Designing a minibinder against a glycine cleavage regulatory protein

How can a small protein cover an oily patch without stranding the polar groups around it? That is the problem posed by this site on a gammaproteobacterial regulatory protein for the glycine cleavage pathway, where aromatic and aliphatic side chains lie among serines and charged residues. Every structure and effect described here is a computational prediction, unconfirmed by experiment.

Target sequence: MLTMSMSRFFYGRGNWPGLRVEKLYAEYLLPVCSPLLLTGEKPLKTPEDLAKHTLLHDASRRDWQAYTRQLGLNHINVQQGPIFSHSAMVLQAAIHGQGIALANNVMAQSEIEAGRLVCPFNDVLVSKNAFYLVCP

Starting binder, 94 residues: MKFRLGFDLEKIKNEKNLKKIVKAMKKYIKEQKKELKRYKGIKLKADLKKKRVIIDGVKNLLAIFQLMYMTILYVDMYGENINPSDDVGFDIKN

Backbone model:
Amino acid sequence: MLTMSMSRFFYGRGNWPGLRVEKLYAEYLLPVCSPLLLTGEKPLKTPEDLAKHTLLHDASRRDWQAYTRQLGLNHINVQQGPIFSHSAMVLQAAIHGQGIALANNVMAQSEIEAGRLVCPFNDVLVSKNAFYLVCP
Amino acid sequence: MKFRLGFDLEKIKNEKNLKKIVKAMKKYIKEQKKELKRYKGIKLKADLKKKRVIIDGVKNLLAIFQLMYMTILYVDMYGENINPSDDVGFDIKN
């Protein structure tokens, strides 16, 4: 049984020298968009439909590049779409229907539950980051 | 069971930026309360002199992780340092 009194939680890759770490919650990135993108002239139904929509990038184009490569969708142009400097901006852009983003599962779950975002595909990108309990 | 989260923001030297971080944290909680039961009863108190934020009444592990993650993102957005996850101390009591 773990006591949480005065314990420390860290978010990162698990590389904290001299500390004992226990992974509590894995991070993965899932595609999210406004429900409005599921319908209309260019409904977003399968990963192939990414070619028809704006990709929203968090800090760099690397996540979308990895995602499309993982799915064998090398024809999707990952060089298009805005790059946001902060994850909160990416999430807001997706909520407002500006495109599709790869979002951290922790944050995406709340927005999906609230109905502000949907996850149109089942495929995810496993992150090197996670939430850890850190003990001296 | 209820948890109290403590966020240590002593590394945020600019008080204007500290106020922006606290304001963003308050706004996040307010918005989540509108839609999500797990945020019901959560209260935030900030001590700007001590540069510490207490979030009390948290009953759900996902909410804990969400509050930690969003705090790191706001420190990244408004903070002055390059390692936001290292710039925020966390503690938890129940």

The binder lays its second helix across the site, flanked by its first helix and fourth strand. Each round mutates the incumbent, the best design so far, and is judged against it. Target residues are always marked as such; all others belong to the binder.

Is Phe65Trp predicted to be affinity-enhancing, affinity-reducing or neutral? Affinity-reducing, so it is dropped. Phe65, on the second helix, nestles among target Phe9, Leu24, Tyr25 and Phe131. With tryptophan, no reliable binding arrangement emerges, perhaps because the larger ring overfills this hydrophobic pocket.

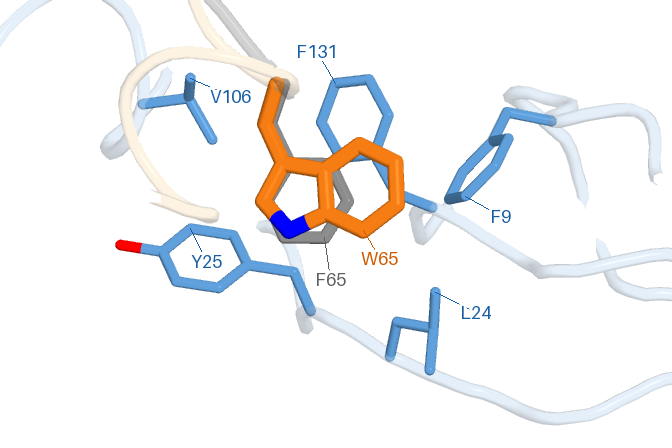
Phe65Trp near target Phe9, Leu24, Tyr25 and Phe131, with the old side chain gray, the new one orange and target residues blue. These views use one predicted model apiece and draw its polar contacts as dashes; the description keeps to bonds found in a majority of the models.

After Phe65Leu + Tyr69Phe, does the modelled binder bind more or less avidly? Apparently neither, and the starting design stays. Leu65 keeps target Tyr25 and Phe131 but loses target Phe9 and Leu24. One helical turn along, Phe69 retains target Asn104, Met107 and Phe131 while releasing target Tyr11. Smaller hydrophobic side chains seem adequate here, at least as a pair.

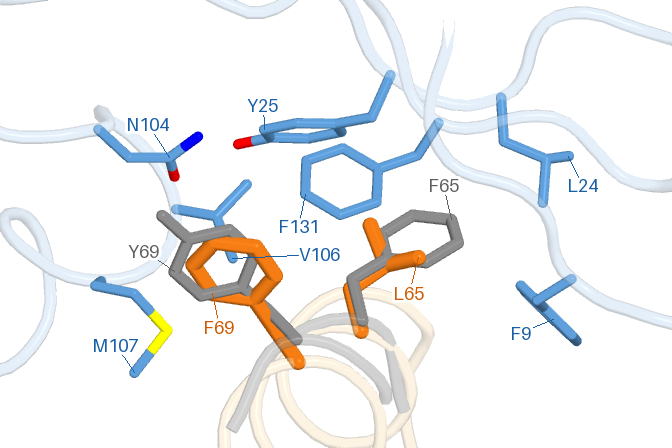
Phe65Leu + Tyr69Phe among target Phe9, Tyr25, Asn104, Met107 and Phe131.

Should I expect Val88Trp to leave binding intact, or change it? Expect a change for the better; this becomes the incumbent. Val88, in the loop before the fourth strand, has no lasting target contact, whereas Trp88 forms a backbone-to-backbone hydrogen bond with target Tyr11. The ring does not make that bond, so it may help by positioning the loop.

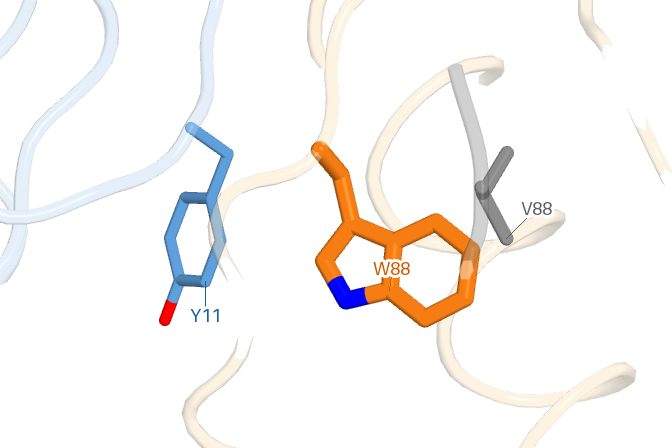
Val88Trp beside target Tyr11, with the old binder superimposed on the new pose.

If we make Glu35Lys + Leu62Val, do we lose predicted affinity? Yes, it falls, and both are discarded. Glu35, on the first helix, forms a salt bridge with target Arg116. Lysine hydrogen-bonds to the backbone of target Ala114 but brings positive charge near that arginine. On the second helix, Val62 gives up leucine's contact with target Gln109 and only grazes target Val106, while Gln66 loses its hydrogen bond to target Ser110. Repulsion is a plausible cause, but either mutation could be responsible.

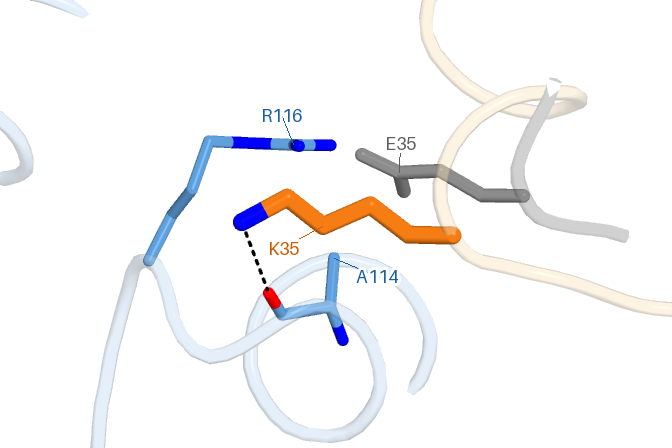
Glu35Lys near target Ala114 and Arg116.

Would the modelled binder bind better or worse after Gln66Thr? Neither, it should be similar, so glutamine stays. Threonine loses contact with target Val106 but preserves the hydrogen bond to target Ser110, suggesting that a short polar residue can serve here. Elsewhere, Gln32 hydrogen-bonds to target Arg116 as the Glu35 salt bridge disappears.

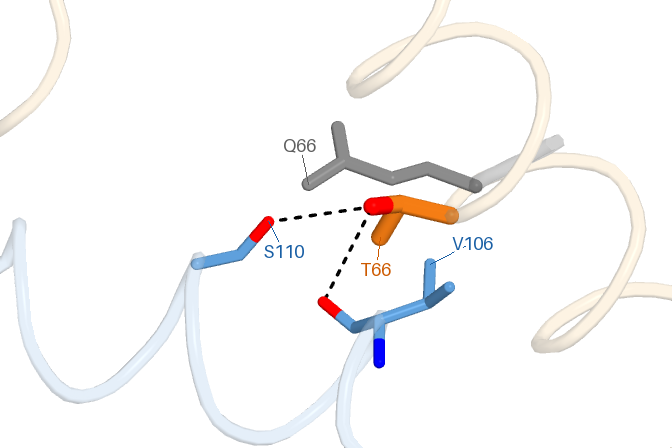
Gln66Thr beside target Val106 and Ser110.

Does the prediction class Phe65His as affinity-enhancing, affinity-reducing or neutral? Strongly affinity-reducing, and it is rejected. Phenylalanine's hydrophobic contacts give way to a complex that cannot be placed with confidence. Histidine is ring-shaped but polar; given the tolerance for leucine, this pocket probably needs oiliness more than aromaticity.

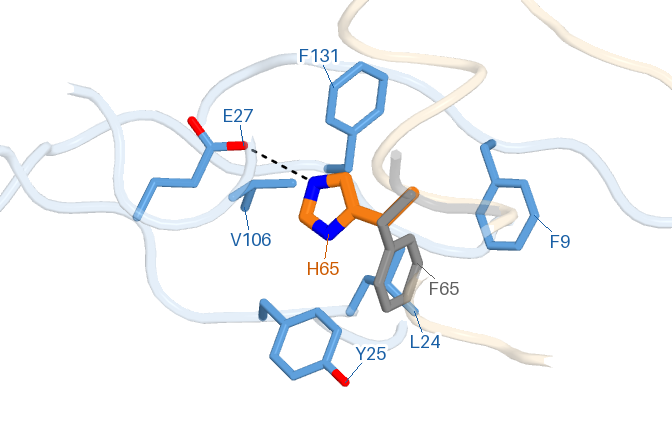
Phe65His near target Phe9, Leu24, Tyr25, Glu27 and Phe131.

After Phe90Met, is the binder predicted to bind more or less avidly? Binding looks unchanged, and Phe90 remains. This fourth-strand position keeps its backbone hydrogen bond to target Phe9, a bond that needs no particular side chain. Methionine also rests against that residue, possibly offsetting the lost contacts of Phe65 with target Phe9 and Tyr69 with target Phe131.

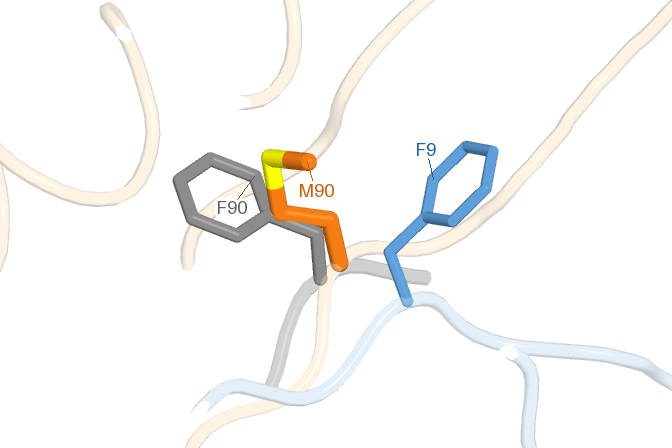
Phe90Met beside target Phe9.

Should I expect Gly89Gln to preserve binding, or alter it? It should leave binding intact, and is not adopted. Gly89, on the same strand, merely brushes the target. Glutamine hydrogen-bonds to target Arg8 and leans on target Phe10, which Met68 stops touching. New contacts need not add up to a net gain.

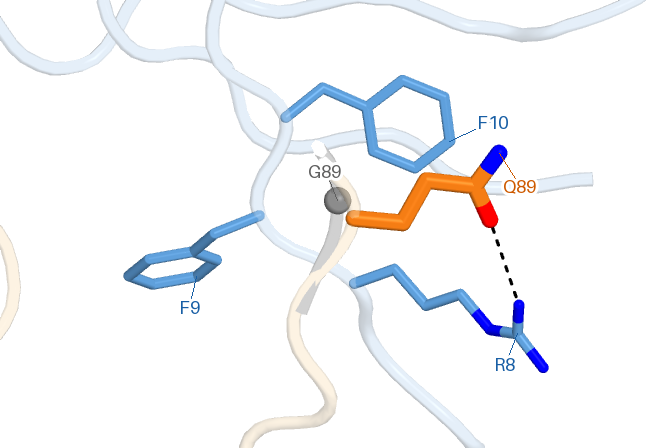
Gly89Gln alongside target Arg8, Phe9 and Phe10.

If we make Arg38Met + Ile64Ser, does computed affinity fall? No, it holds, and the incumbent stands. In the loop after the first helix, methionine gives up arginine's salt bridge with target Glu113 and just skims target Ser110. On the second helix, Ser64 still touches target Phe9, as isoleucine does. Leu5 gains contact with target Phe9 and Gln66 with target Met107, so the bridge appears dispensable in this combination.

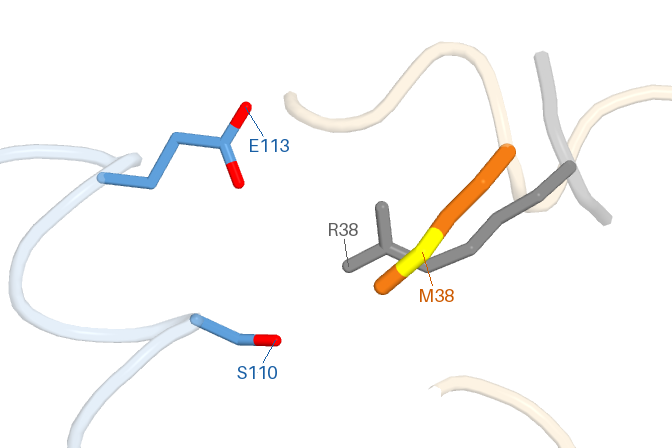
Arg38Met near target Ser110 and Glu113.

Would predicted binding be better or worse after Leu36Asp + Asp87Tyr? Better, and both are carried forward. The two loop positions offer little direct explanation: Asp36, like leucine, scarcely reaches target Ser110, and Tyr87 loses aspartate's contact with target Trp16. The second helix does trade contacts. Leu62 gains target Val106, Gln66 gains target Met107 and Tyr69 hydrogen-bonds to target Ser87, while some aromatic packing is lost. Neither mutation can be credited alone.

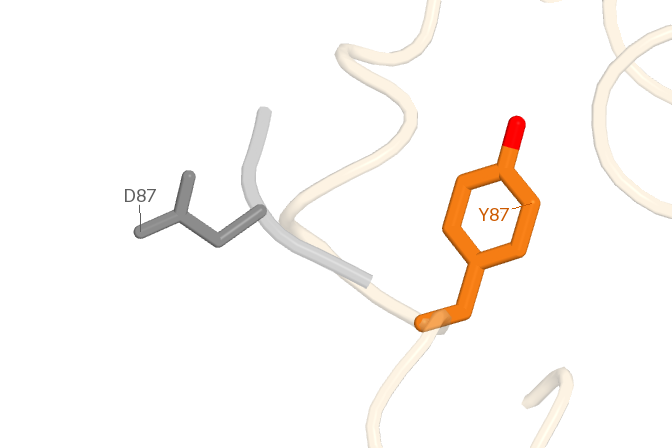
Asp87Tyr, with the old binder superimposed on the new pose and no target residue close enough to draw.

Is Ser85Gly expected to enhance affinity, reduce it or be neutral? To enhance it, so it joins the incumbent. Neither serine nor glycine holds a steady target contact from this loop, but Asp91 now lies against target Arg8. Glycine's backbone freedom may let the following strand settle more comfortably.

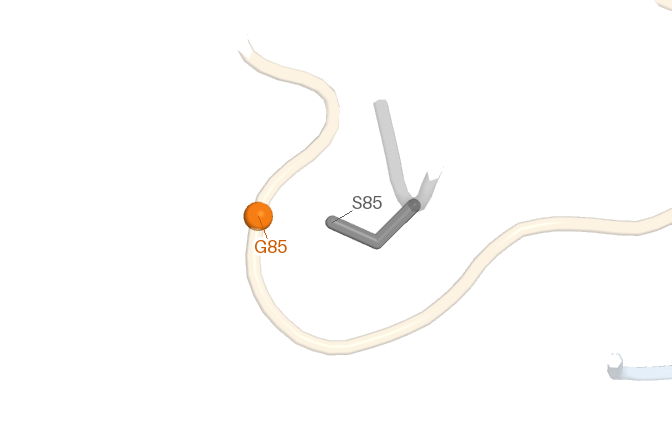
Ser85Gly, with the old binder overlaid on the new pose and no target residue near enough to show.

After Gln66Trp, is modelled binding more or less avid? Far less, it seems, and glutamine is retained. In the incumbent, Gln66 hydrogen-bonds to target Ser110 and the backbone of target Val106, and packs against target Val106 and Met107. Tryptophan yields no dependable pose. Its bulk probably cannot fit where glutamine and threonine both supply a small polar group.

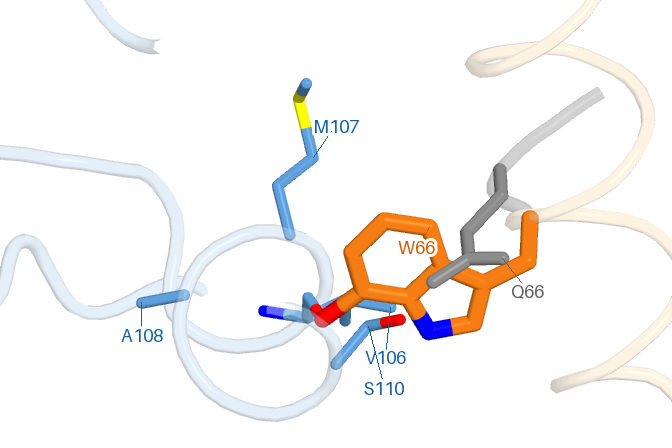
Gln66Trp near target Val106, Met107, Ala108 and Ser110.

Should I expect Phe90Val to leave binding as it is, or change it? Expect a change for the worse, so it is set aside. The backbone bond to target Phe9 survives and valine touches that residue, but Phe3 and Leu5 lose it, and Asp91 loses target Arg8. Since methionine is tolerated, valine may be too short to support the surrounding packing.

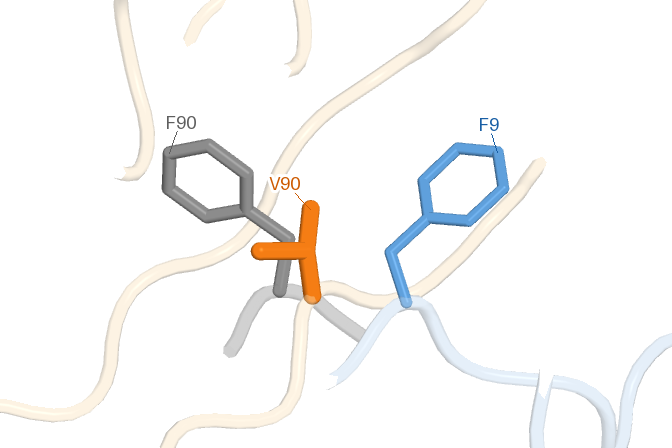
Phe90Val next to target Phe9.

If we make Arg38Tyr, do we lose predicted affinity? Yes, a great deal, and Arg38 stays. Tyrosine forfeits the salt bridge to target Glu113 and finds no stable partner. Phe3 and Leu5 also leave target Phe9, and Leu62 leaves target Gln109. The methionine variant lacks the bridge too, so lost charge is an incomplete explanation; a rigid ring may suit this loop poorly.

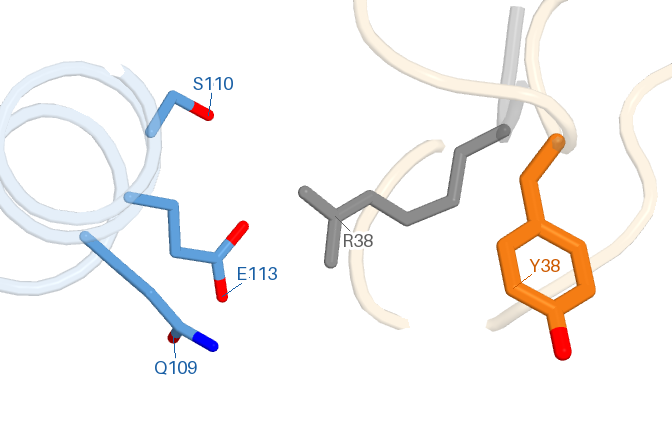
Arg38Tyr near target Gln109, Ser110 and Glu113.

Would the binder be expected to bind better or worse after Arg38Asn + Gln66Val? Much worse, and neither is kept. No trustworthy pose remains to inspect. Asparagine cannot reproduce the salt bridge to target Glu113, and valine, though shaped like threonine, has no hydroxyl to offer target Ser110. The harm may come from either or both.

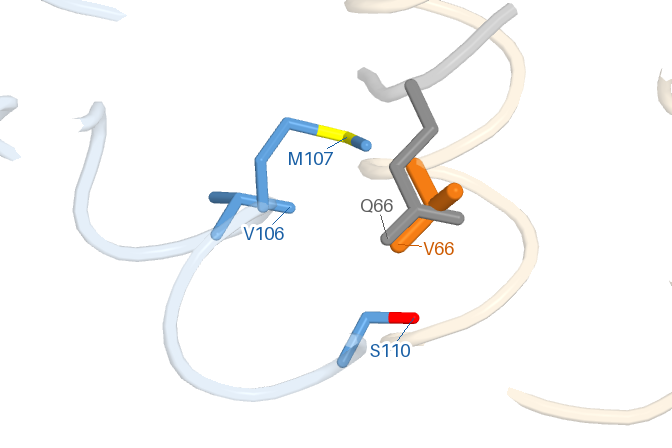
Gln66Val near target Val106, Met107 and Ser110.

Is Leu62Ile computed to be affinity-enhancing, affinity-reducing or neutral? Neutral, so leucine remains. Isoleucine exchanges target Val106 and Gln109 for target Tyr25, while Tyr69 swaps its hydrogen bond to target Ser87 for contact with target Tyr11. An equally large hydrophobic side chain apparently finds comparable support nearby.

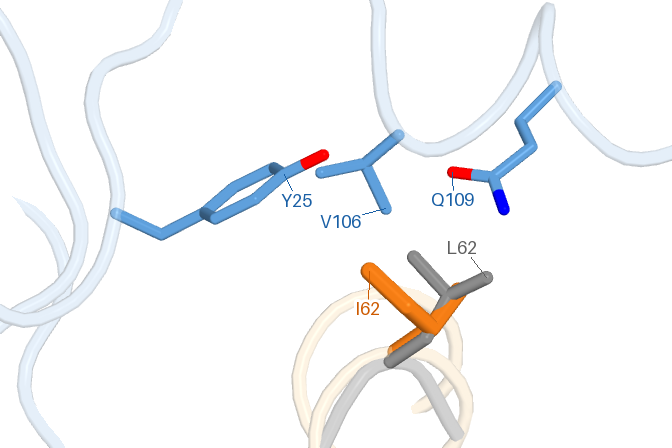
Leu62Ile among target Tyr25, Val106 and Gln109.

After Asp91Glu, does the predicted complex hold together more or less avidly? Less avidly, it seems, and the mutation is dropped. Asp91, on the fourth strand, lies against target Met6 and Arg8; glutamate loses both and only grazes target Thr3. The charge is unchanged, which suggests that side-chain length matters here.

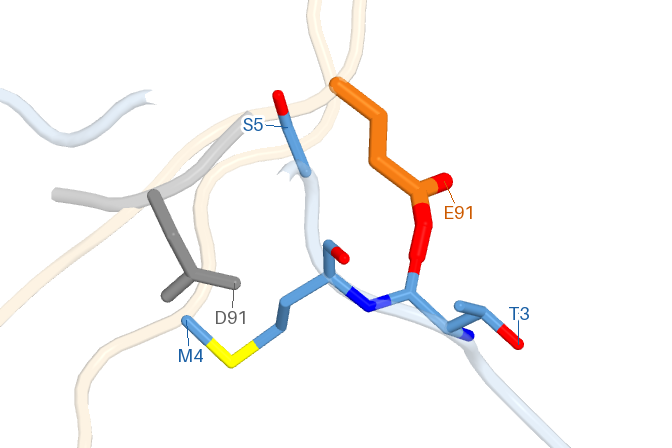
Asp91Glu near target Thr3, Met4 and Ser5, with the old binder superimposed on the new pose.

Should I expect Leu73Gln to leave binding intact, or shift it? Expect a shift for the better, and it is kept. Leu73, on the second helix, hardly meets target Ser87, and glutamine only brushes target His86, Ser87 and Ala88. An amide may suit this polar rim, though such faint contacts do not explain the gain.

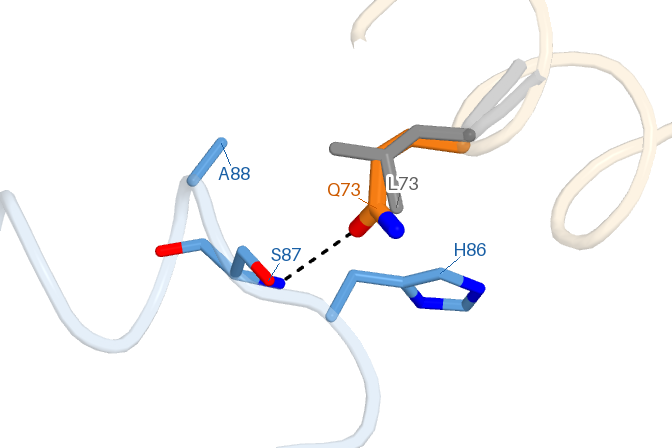
Leu73Gln near target His86, Ser87 and Ala88.

The best design overall carries Leu36Asp + Leu73Gln + Ser85Gly + Asp87Tyr + Val88Trp. It is predicted to bind far better than the start, with a confidently modelled interface in which Tyr87 now reaches target Trp16 and Asp91 forms a salt bridge with target Arg8.

Final sequence: MKFRLGFDLEKIKNEKNLKKIVKAMKKYIKEQKKEDKRYKGIKLKADLKKKRVIIDGVKNLLAIFQLMYMTIQYVDMYGENINPGDYWGFDIKN

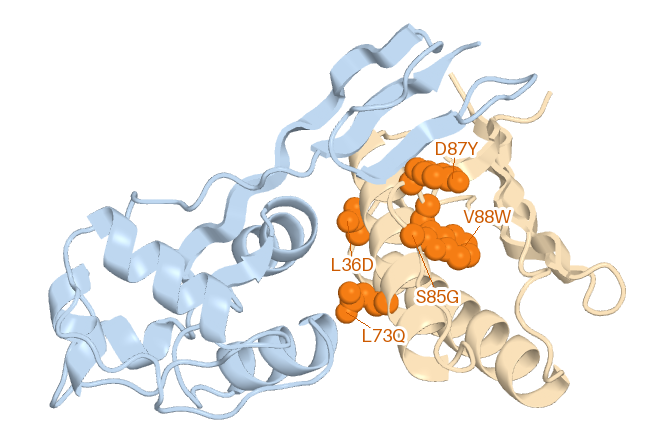
The final complex, with the target pale blue, the binder pale orange and side chains that differ from the start as orange spheres.

What, then, does this target want? At the center, the predictions favor a hydrophobic second helix: phenylalanine or possibly leucine at 65, leucine or isoleucine at 62, and Met68, Tyr69 and Met70 covering target Phe9, Tyr11, Met107 and Phe131 between them. Position 66 suits glutamine or threonine, each able to hydrogen-bond to target Ser110.

Along the edge, they favor backbone pairing of binder residues 88, 90 and 92 with target Tyr11, Phe9 and Ser7, supported by Gly85, Trp88, phenylalanine or methionine at 90, and Asp91. At the rim, they favor Gln73 and are consistent with keeping Glu35 and Arg38 opposite target Arg116 and Glu113, although neither salt bridge appears indispensable.

They disfavor tryptophan at 65 or 66, histidine at 65, tyrosine at 38, valine at 90 and glutamate at 91, along with the pairs Glu35Lys + Leu62Val and Arg38Asn + Gln66Val. The predicted gains come from preserving the central packing while adjusting the loops and rim around it.